# Editing a minibinder against ParE

The target is the plasmid stabilization system protein ParE, from Sphingobacteriaceae.

Target sequence: MSLPILWTDEAKETFDNTLIQIEHKWGTSSAAKFVSQANRTLNTITLQPYLFKASYTSNVRQAFITKQTSMFYEVHSTYIAVLFFWDNRQEPIL

Starting binder sequence: QKNGKDGGEIPVLAFPLERKDGTLWRLFILLKPSVSEKEALRLEKKMAKVLKKAVKDFDKLNIKDDKAFVRFLIKALQKAFPGKIVRYEAQKLN

Structure prediction before any mutation:
Amino acid sequence: MSLPILWTDEAKETFDNTLIQIEHKWGTSSAAKFVSQANRTLNTITLQPYLFKASYTSNVRQAFITKQTSMFYEVHSTYIAVLFFWDNRQEPIL
Amino acid sequence: QKNGKDGGEIPVLAFPLERKDGTLWRLFILLKPSVSEKEALRLEKKMAKVLKKAVKDFDKLNIKDDKAFVRFLIKALQKAFPGKIVRYEAQKLN
Repeated sequence: MSLPILWTDEAKETFDNTLIQIEHKWGTSSAAKFVSQANRTLNTITLQPYLFKASYTSNVRQAFITKQTSMFYEVHSTYIAVLFFWDNRQEPIL
Repeated sequence: QKNGKDGGEIPVLAFPLERKDGTLWRLFILLKPSVSEKEALRLEKKMAKVLKKAVKDFDKLNIKDDKAFVRFLIKALQKAFPGKIVRYEAQKLN
């Protein structure tokens, strides 16, 4: 039995921004690979929602898409919420 | 080899917030990987107090701009906790 995956607006926006940056910096082939890796990670959390550990202070879980990019998500009783994507090596936005 | 090493995992704090007009928000704060679990728990308590005050202060201004609201909160956190935050995401719930 698997829970549906719902994307927040923030998840959609950060996914698109990440994909655009990958394509710009490393080309279309790398962008396609990232999409494939993201899809595999989504399928994995559908089958094993708790595979990736939650943050100590919140119910937010960090799934690693690549060494550079993470997907943050939560497991709710009736669905999985994809919250946002983030590059693990980005400098502070400040 | 586990992708949970010192460069990849980050503490994520999540703060539910309510504006005086009943608008509900969640603010996610991503902390530096060097922040220990114990420090993250301390920061959560202190950040919750700063945010509660900042929401009240912003509400007094009667500004409706969602971007201004988020920016005000982040500036308050940056002032109170310099060098601790690597990223934020804000989610409006209603």

All structures and outcomes here are computed predictions, not measurements.

## The binder's strands and N-terminal loop

Binder Leu30, in the second strand, rests on target Phe72, Phe84 and Trp86. Binder Arg87, in the third, touches target Trp86 and Ile93 and hydrogen-bonds to Gln90. Against the starting baseline, how would you rate Leu30 to Met with Arg87 to Lys?

Prediction: It hurts. The methionine misses target Phe72 and the lysine keeps only Trp86, so either edit could be responsible.

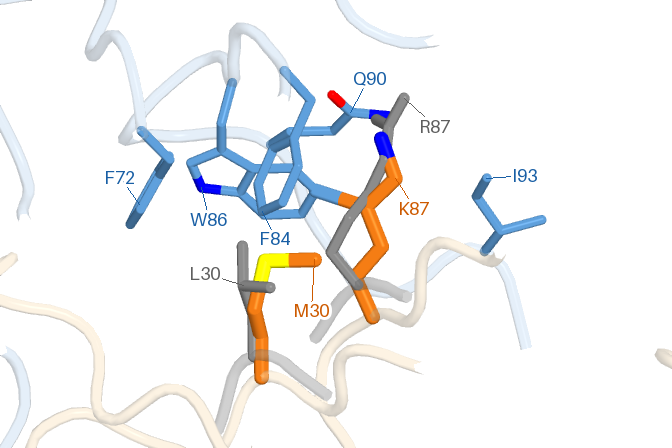
Arg87 to Lys and Leu30 to Met, with old side chains gray, new ones orange, and target Phe72, Phe84, Trp86, Gln90 and Ile93 blue. Only one of the repeated predictions is pictured each time, with dashes for its possible hydrogen bonds; the description keeps to bonds found in a majority of the models.

Binder loop residue Ile10 touches target Phe72 and Trp86, and its backbone bonds to Gln62. Binder Glu89 lies against target Phe84. Are Ile10 to Leu and Glu89 to Gln likely to hurt the interaction?

Prediction: No, they should help, and this mutant becomes the baseline. Leu10 gives up only target Phe72, while Gln89 adds target Glu10. Removing a negative charge near that glutamate may outweigh the loss of binder Gly8's backbone bond to target Gln62.

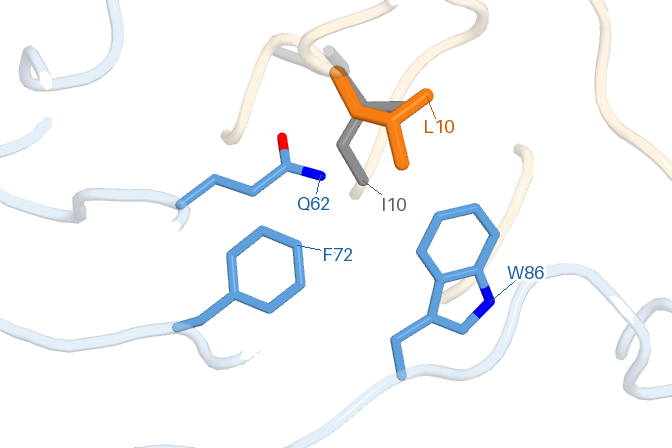
Ile10 to Leu, with target Gln62, Phe72 and Trp86.

Binder Leu10 now holds target Gln62 and Trp86, while Lys2 and Ile74 have no steady partners. Would Lys2 to Ser, Leu10 to Asp and Ile74 to Val help or hurt?

Prediction: They hurt. Asp10 only grazes the target, and binder Leu30 loses target Phe72 and Phe84. A short acid is plausibly a poor neighbour for tryptophan.

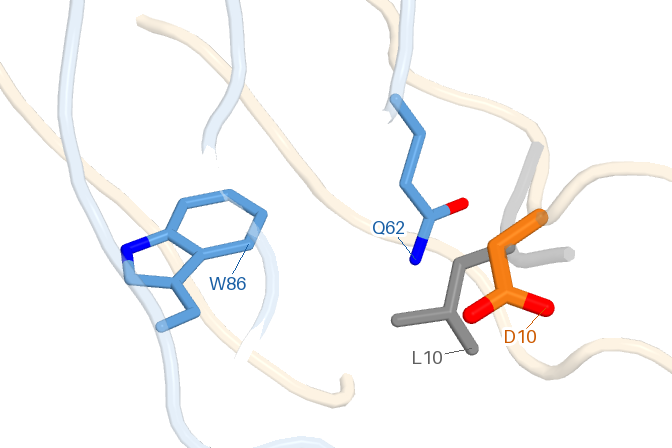
Leu10 to Asp, with target Gln62 and Trp86.

Binder Val12, in the first strand, makes backbone bonds to target Ser55 and Ser58 and sits against Val60 and Phe72. Binder Arg87 leans on target Trp86. Is Val12 to Leu with Arg87 to Val an upgrade?

Prediction: No, it is a large downgrade. Leu12 adds target Thr57 and Phe84, and Val87 keeps Trp86, but binder Glu9, Leu30 and Gln78 lose contacts. The longer leucine may crowd its neighbours, though removing arginine could matter too.

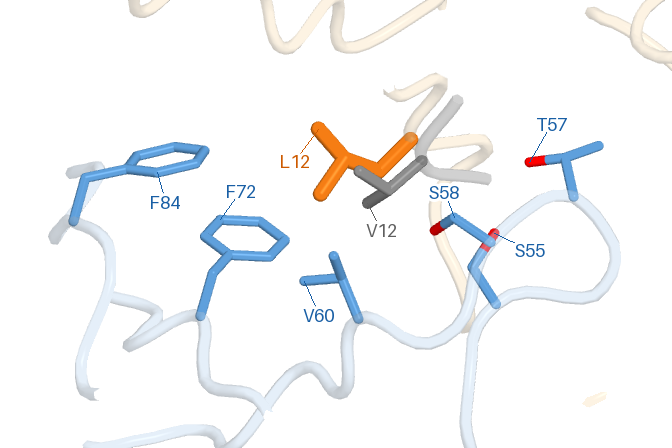
Val12 to Leu, with target Ser55, Ser58, Val60, Phe72 and Phe84.

Binder Arg26, in the second strand, forms a salt bridge with target Glu74, and binder Ala90 skims target Glu10. Could Arg26 to Met and Ala90 to Tyr cost some grip?

Prediction: Yes, the grip loosens sharply, and no reliable binding arrangement emerges. Methionine cannot make the salt bridge, and the bulky tyrosine may also fit badly.

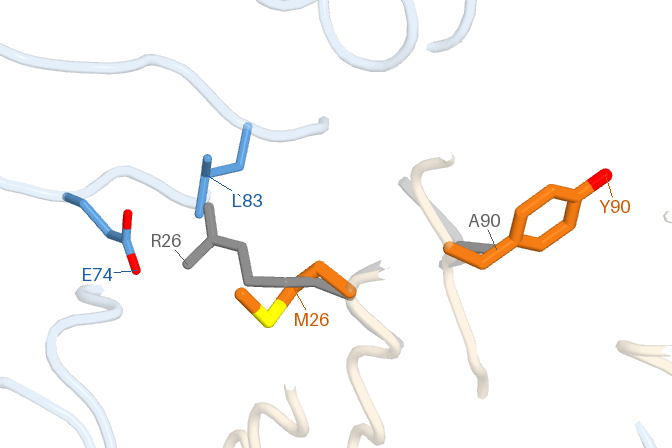
Arg26 to Met and Ala90 to Tyr, with target Glu74 and Leu83.

Binder Lys2 has no lasting contact, while Val12 sits against target Val60 and Phe72. Do Lys2 to Tyr and Val12 to Thr rate as helpful, harmful or neutral?

Prediction: Neutral, so the baseline stays. Tyr2 brushes target Asn88. Thr12 loses target Phe72 but adds a backbone bond to Thr57, and its valine-like shape probably makes it tolerable.

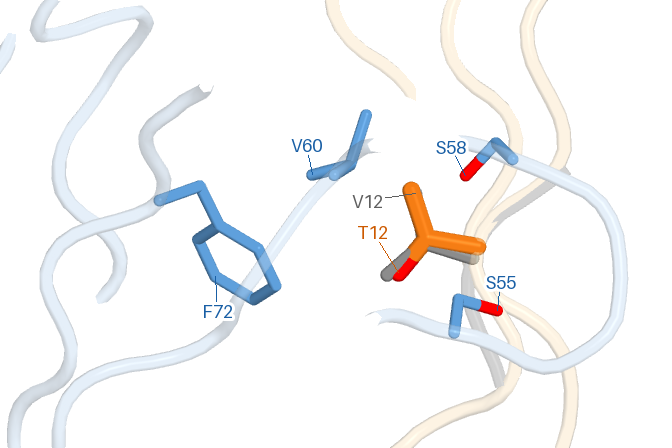
Val12 to Thr, with target Ser55, Ser58, Val60 and Phe72.

## The binder's helices and neighbouring strands

Binder Glu37, in the first helix, touches target Tyr56, and Tyr88, in the third strand, touches target Ile93. Would you expect Glu37 to Lys with Tyr88 to His to harm the interaction?

Prediction: Yes, it likely does. Lys37 still meets target Tyr56, but His88 leaves Ile93, and binder Glu9, Leu10 and Gln78 lose contacts. The smaller, more polar ring may support the target's tail less well.

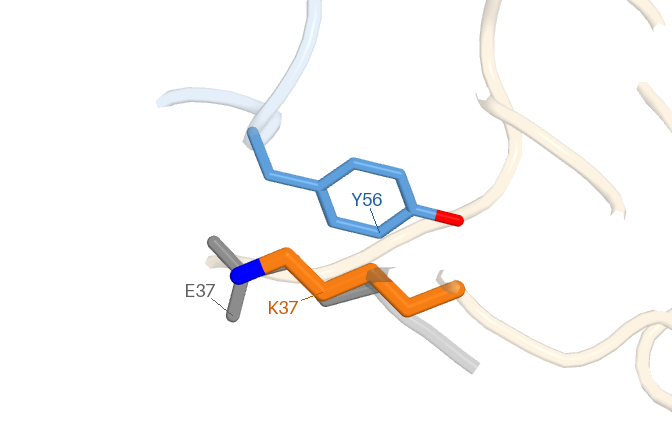
Glu37 to Lys, with target Tyr56.

Binder Arg26 pairs with target Glu74, while Val86 and Arg87 both lie on target Trp86. Would Arg26 to Pro, Val86 to Ser and Arg87 to Lys help or hurt?

Prediction: They hurt badly, leaving no trustworthy model of the complex. Proline removes the salt bridge and may disrupt the strand, while serine offers tryptophan less nonpolar surface.

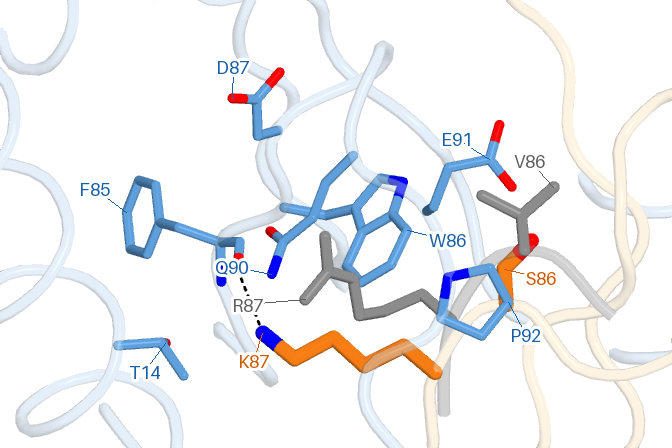
Arg87 to Lys and Val86 to Ser, with target Trp86, Gln90, Glu91 and Pro92.

Binder Gln78, in the second helix, touches target Leu94, and Lys92 grazes target Glu10. Do Gln78 to His and Lys92 to Arg upgrade the baseline?

Prediction: No, this is a sideways move and is not kept. His78 has no steady partner and Arg92 remains marginal, suggesting that neither position contributes much.

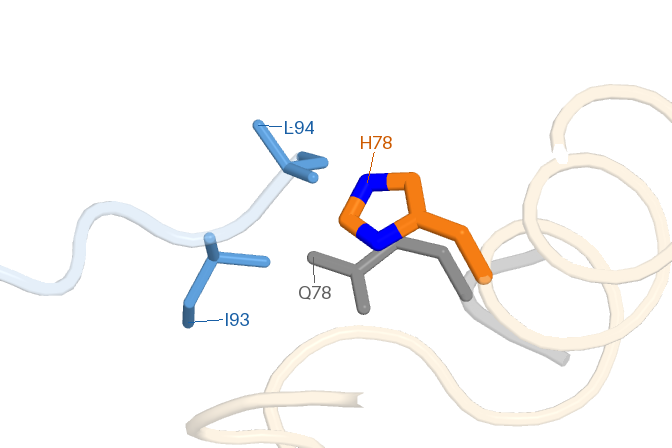
Gln78 to His, with target Ile93 and Leu94.

Binder Leu13 rests on target Thr57, and Ile74 has no consistent contact. Could Leu13 to Thr and Ile74 to Phe loosen the grip?

Prediction: No, it stays about as before, and the baseline stands. Thr13 hydrogen-bonds to target Thr57 and Phe74 reaches Ile93, while binder Gln89 loses target Glu10. These changes may cancel.

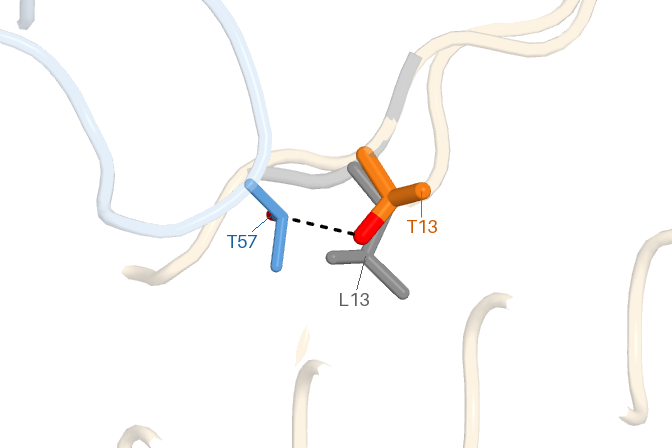
Leu13 to Thr, with target Thr57.

## The binder's N-terminal loop and first strand

Binder Leu10 bonds through its backbone to target Gln62 and, like Arg87, touches target Trp86. How would you rate Leu10 to Pro with Arg87 to Ile?

Prediction: It hurts. Ile87 keeps target Trp86, but Pro10 loses both that contact and the backbone bond, and binder Leu30 leaves target Phe84. Proline has no amide hydrogen to donate, which may explain the broken bond.

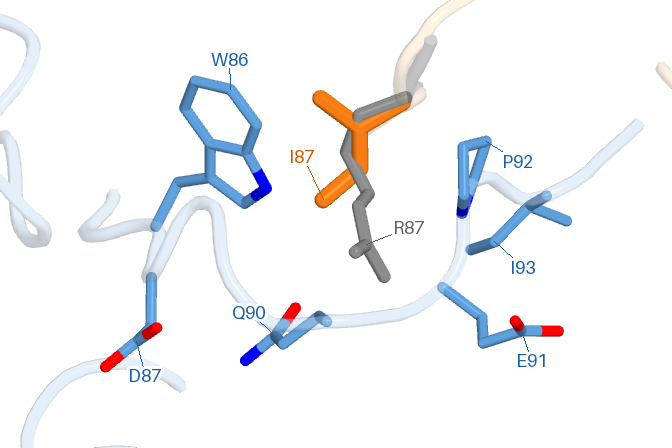
Arg87 to Ile, with target Trp86, Gln90, Pro92 and Ile93.

Binder Glu9 lies against target Phe64, while Ala40, in the first helix, has no steady contact. Are Glu9 to Gln and Ala40 to Val likely to weaken the interaction?

Prediction: No, they should strengthen it, making this mutant the baseline. Gln9 keeps target Phe64 and bonds to the backbone of Lys53, while Val40 reaches Tyr56. Binder Glu44 gains a hydrogen bond to target Thr57 as Leu13 lets go of it. Both edits plausibly improve the fit along this target loop.

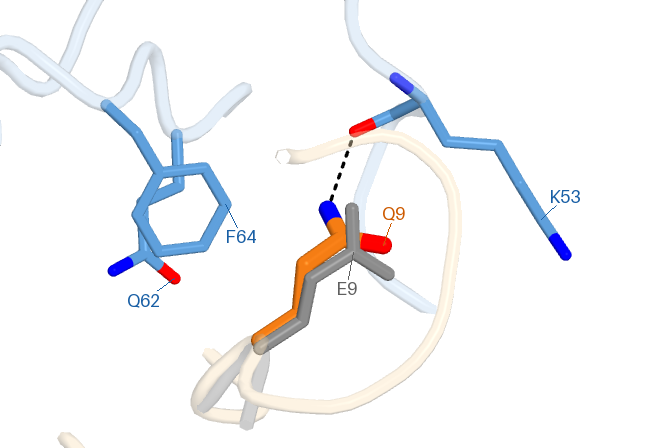
Glu9 to Gln, with target Lys53, Gln62 and Phe64.

Binder Val12 retains its backbone bonds to target Ser55 and Ser58, and Tyr88 now touches target Ile93 and Leu94. Would Val12 to Leu and Tyr88 to His help or hurt?

Prediction: They hurt. The binder shifts, Leu12 loses the backbone bonds, and Leu10 loses its bond to target Gln62. His88 again leaves the target's tail. Both edits appeared in earlier setbacks, but neither is tested alone.

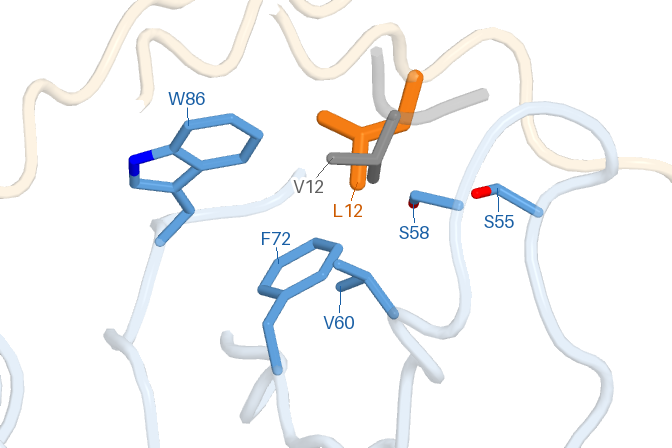
Val12 to Leu, with target Ser55, Ser58, Val60, Phe72 and Trp86.

Binder Gly8 skims target Gln62 and Phe64, and Gln78 touches Leu94 of the target. Is Gly8 to Ser with Gln78 to Leu an upgrade?

Prediction: No, it comes out about level and is dropped. Contacts are essentially unchanged, as might be expected at the rim of an interface.

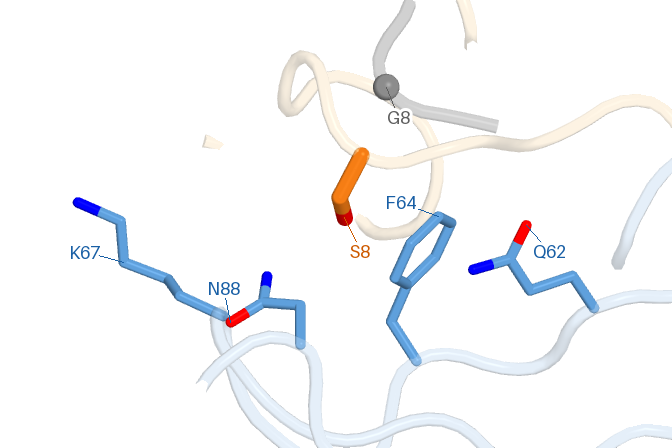
Gly8 to Ser, with target Gln62 and Phe64.

Binder Leu10 holds target Gln62 and Trp86, while Val12 nestles against target Val60 and Phe72. Could Leu10 to Met and Val12 to Glu cost grip?

Prediction: Yes, a great deal, and the binder cannot be placed with confidence. Burying a charge against those nonpolar residues is the likelier cause.

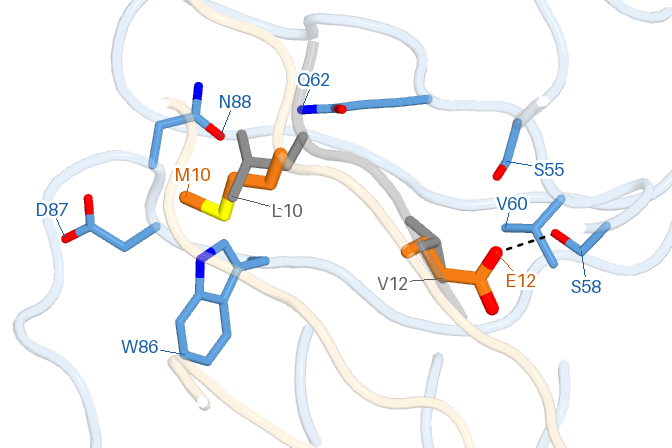
Val12 to Glu and Leu10 to Met, with target Ser55, Val60, Gln62 and Trp86.

Binder Gln1 grazes target Leu51, Leu13 grazes target Thr57, and Gln91 touches target Glu10. What rating would you give Gln1 to Met, Leu13 to Lys and Gln91 to Ser?

Prediction: They hurt greatly. Met1 reaches target Phe64, Lys13 bonds to the Thr57 backbone, and Ser91 bonds to Glu10. However, binder Gln9 loses target Phe64, and Pro11 and Val40 lose target Tyr56. The contacts do not clearly explain so large a drop.

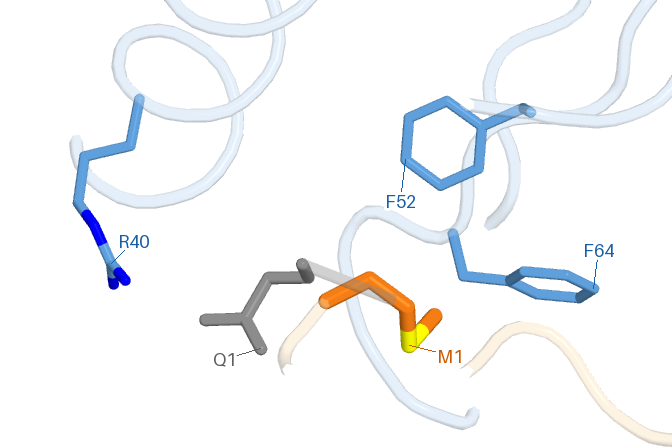
Gln1 to Met, with target Arg40, Phe52 and Phe64.

## The target's strands and tail

Binder Phe28 covers target Val60, Leu83 and Phe84, Leu30 meets target Phe72 and Phe84, and Tyr88 touches target Ile93 and Leu94. Are Phe28 to Trp, Leu30 to Glu and Tyr88 to Arg likely to harm the interaction?

Prediction: Yes, severely, with no dependable complex remaining. Extra bulk and new charges probably clash with these hydrophobic surfaces, though the blame cannot be divided.

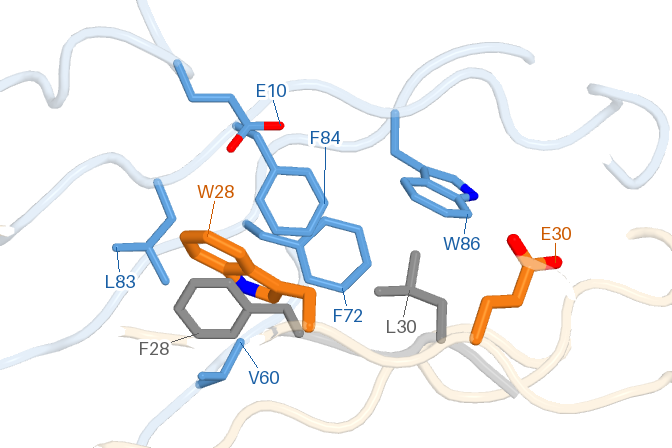
Phe28 to Trp and Leu30 to Glu, with target Val60, Phe72, Leu83, Phe84 and Trp86.

Binder Leu10 contacts target Gln62 and Trp86, while Val70 and Lys84 have no regular partners. Would Leu10 to Lys, Val70 to Ile and Lys84 to Ser help or hurt?

Prediction: They help, and this mutant becomes the baseline. The binder shifts, with Lys10 keeping its backbone bond to target Gln62 and reaching Pro92. Ile70 stays clear of the target. Binder Ser84 and Leu31 replace Ile74 and Gln78 against target Leu94, Leu30 gains target Trp86, and Gln9 bonds to the target's Gln62 backbone. A better seat for the target's tail may explain the gain.

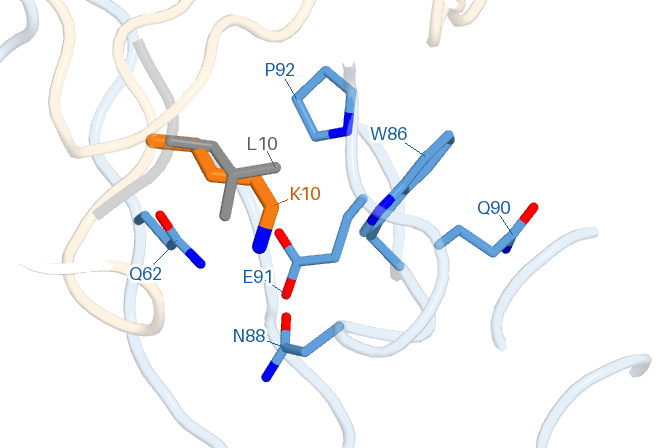
Leu10 to Lys, with target Gln62, Trp86 and Pro92.

Binder Glu37 touches target Tyr56, and Gln89 touches target Phe84. Do Glu37 to Phe and Gln89 to Ile make an upgrade?

Prediction: No, a downgrade. Phe37 keeps target Tyr56 and Ile89 adds Glu10 and Trp86, but binder Leu41 loses target Thr57 and Lys92 loses its backbone bond to target Glu10. The added hydrophobic bulk may displace these neighbours.

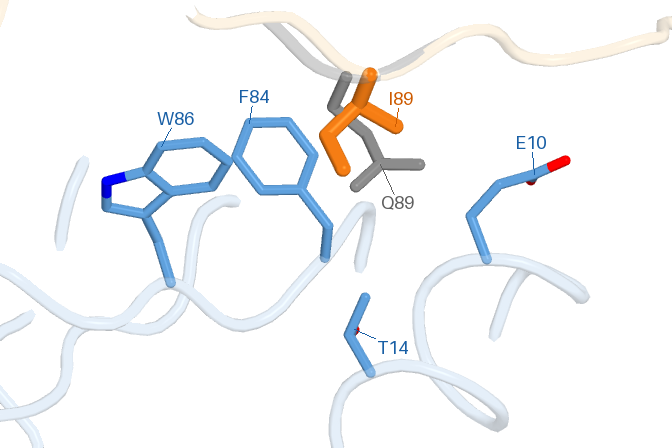
Gln89 to Ile, with target Glu10, Thr14, Phe84 and Trp86.

## The whole interface

The best design carries Glu9 to Gln, Ile10 to Lys (by way of Leu), Ala40 to Val, Val70 to Ile, Lys84 to Ser and Glu89 to Gln. It is predicted to bind far better than the start, with a confidently modelled interface.

Final binder sequence: QKNGKDGGQKPVLAFPLERKDGTLWRLFILLKPSVSEKEVLRLEKKMAKVLKKAVKDFDKLNIKDDKAFIRFLIKALQKAFPGSIVRYQAQKLN

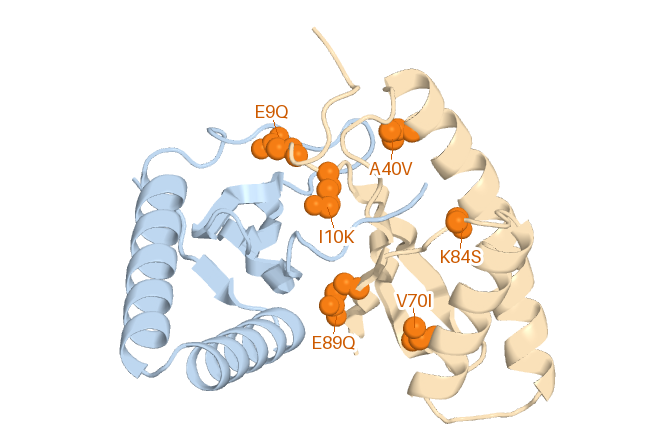
The final complex, with the target pale blue, the binder pale orange and side chains that differ from the start as orange spheres.

The predictions favor nonpolar cover for target Val60, Phe72, Leu83, Phe84 and Trp86, supplied by binder Val12, Phe28 and Leu30. Position 12 suits a small, branched side chain, with threonine tolerated. Position 10 accepts leucine or lysine, both of which preserve the backbone bond to target Gln62.

Around this core, they favor binder Arg26 opposite target Glu74, neutral glutamines at 9 and 89, and a compact nonpolar residue at 40 against target Tyr56. The target's tail, Pro92 to Leu94, is held by binder residues including Leu31, Lys32, Ser84, Ile85 and Arg87, partly through backbone bonds.

They disfavor acids at binder positions 10, 12 and 30, proline at 10, leucine at 12, and replacing Arg26, Glu37, Arg87 or Tyr88. Because every mutant combines edits, these are patterns rather than isolated effects. Added contacts are no guarantee of better predicted binding, especially when neighbouring residues lose theirs.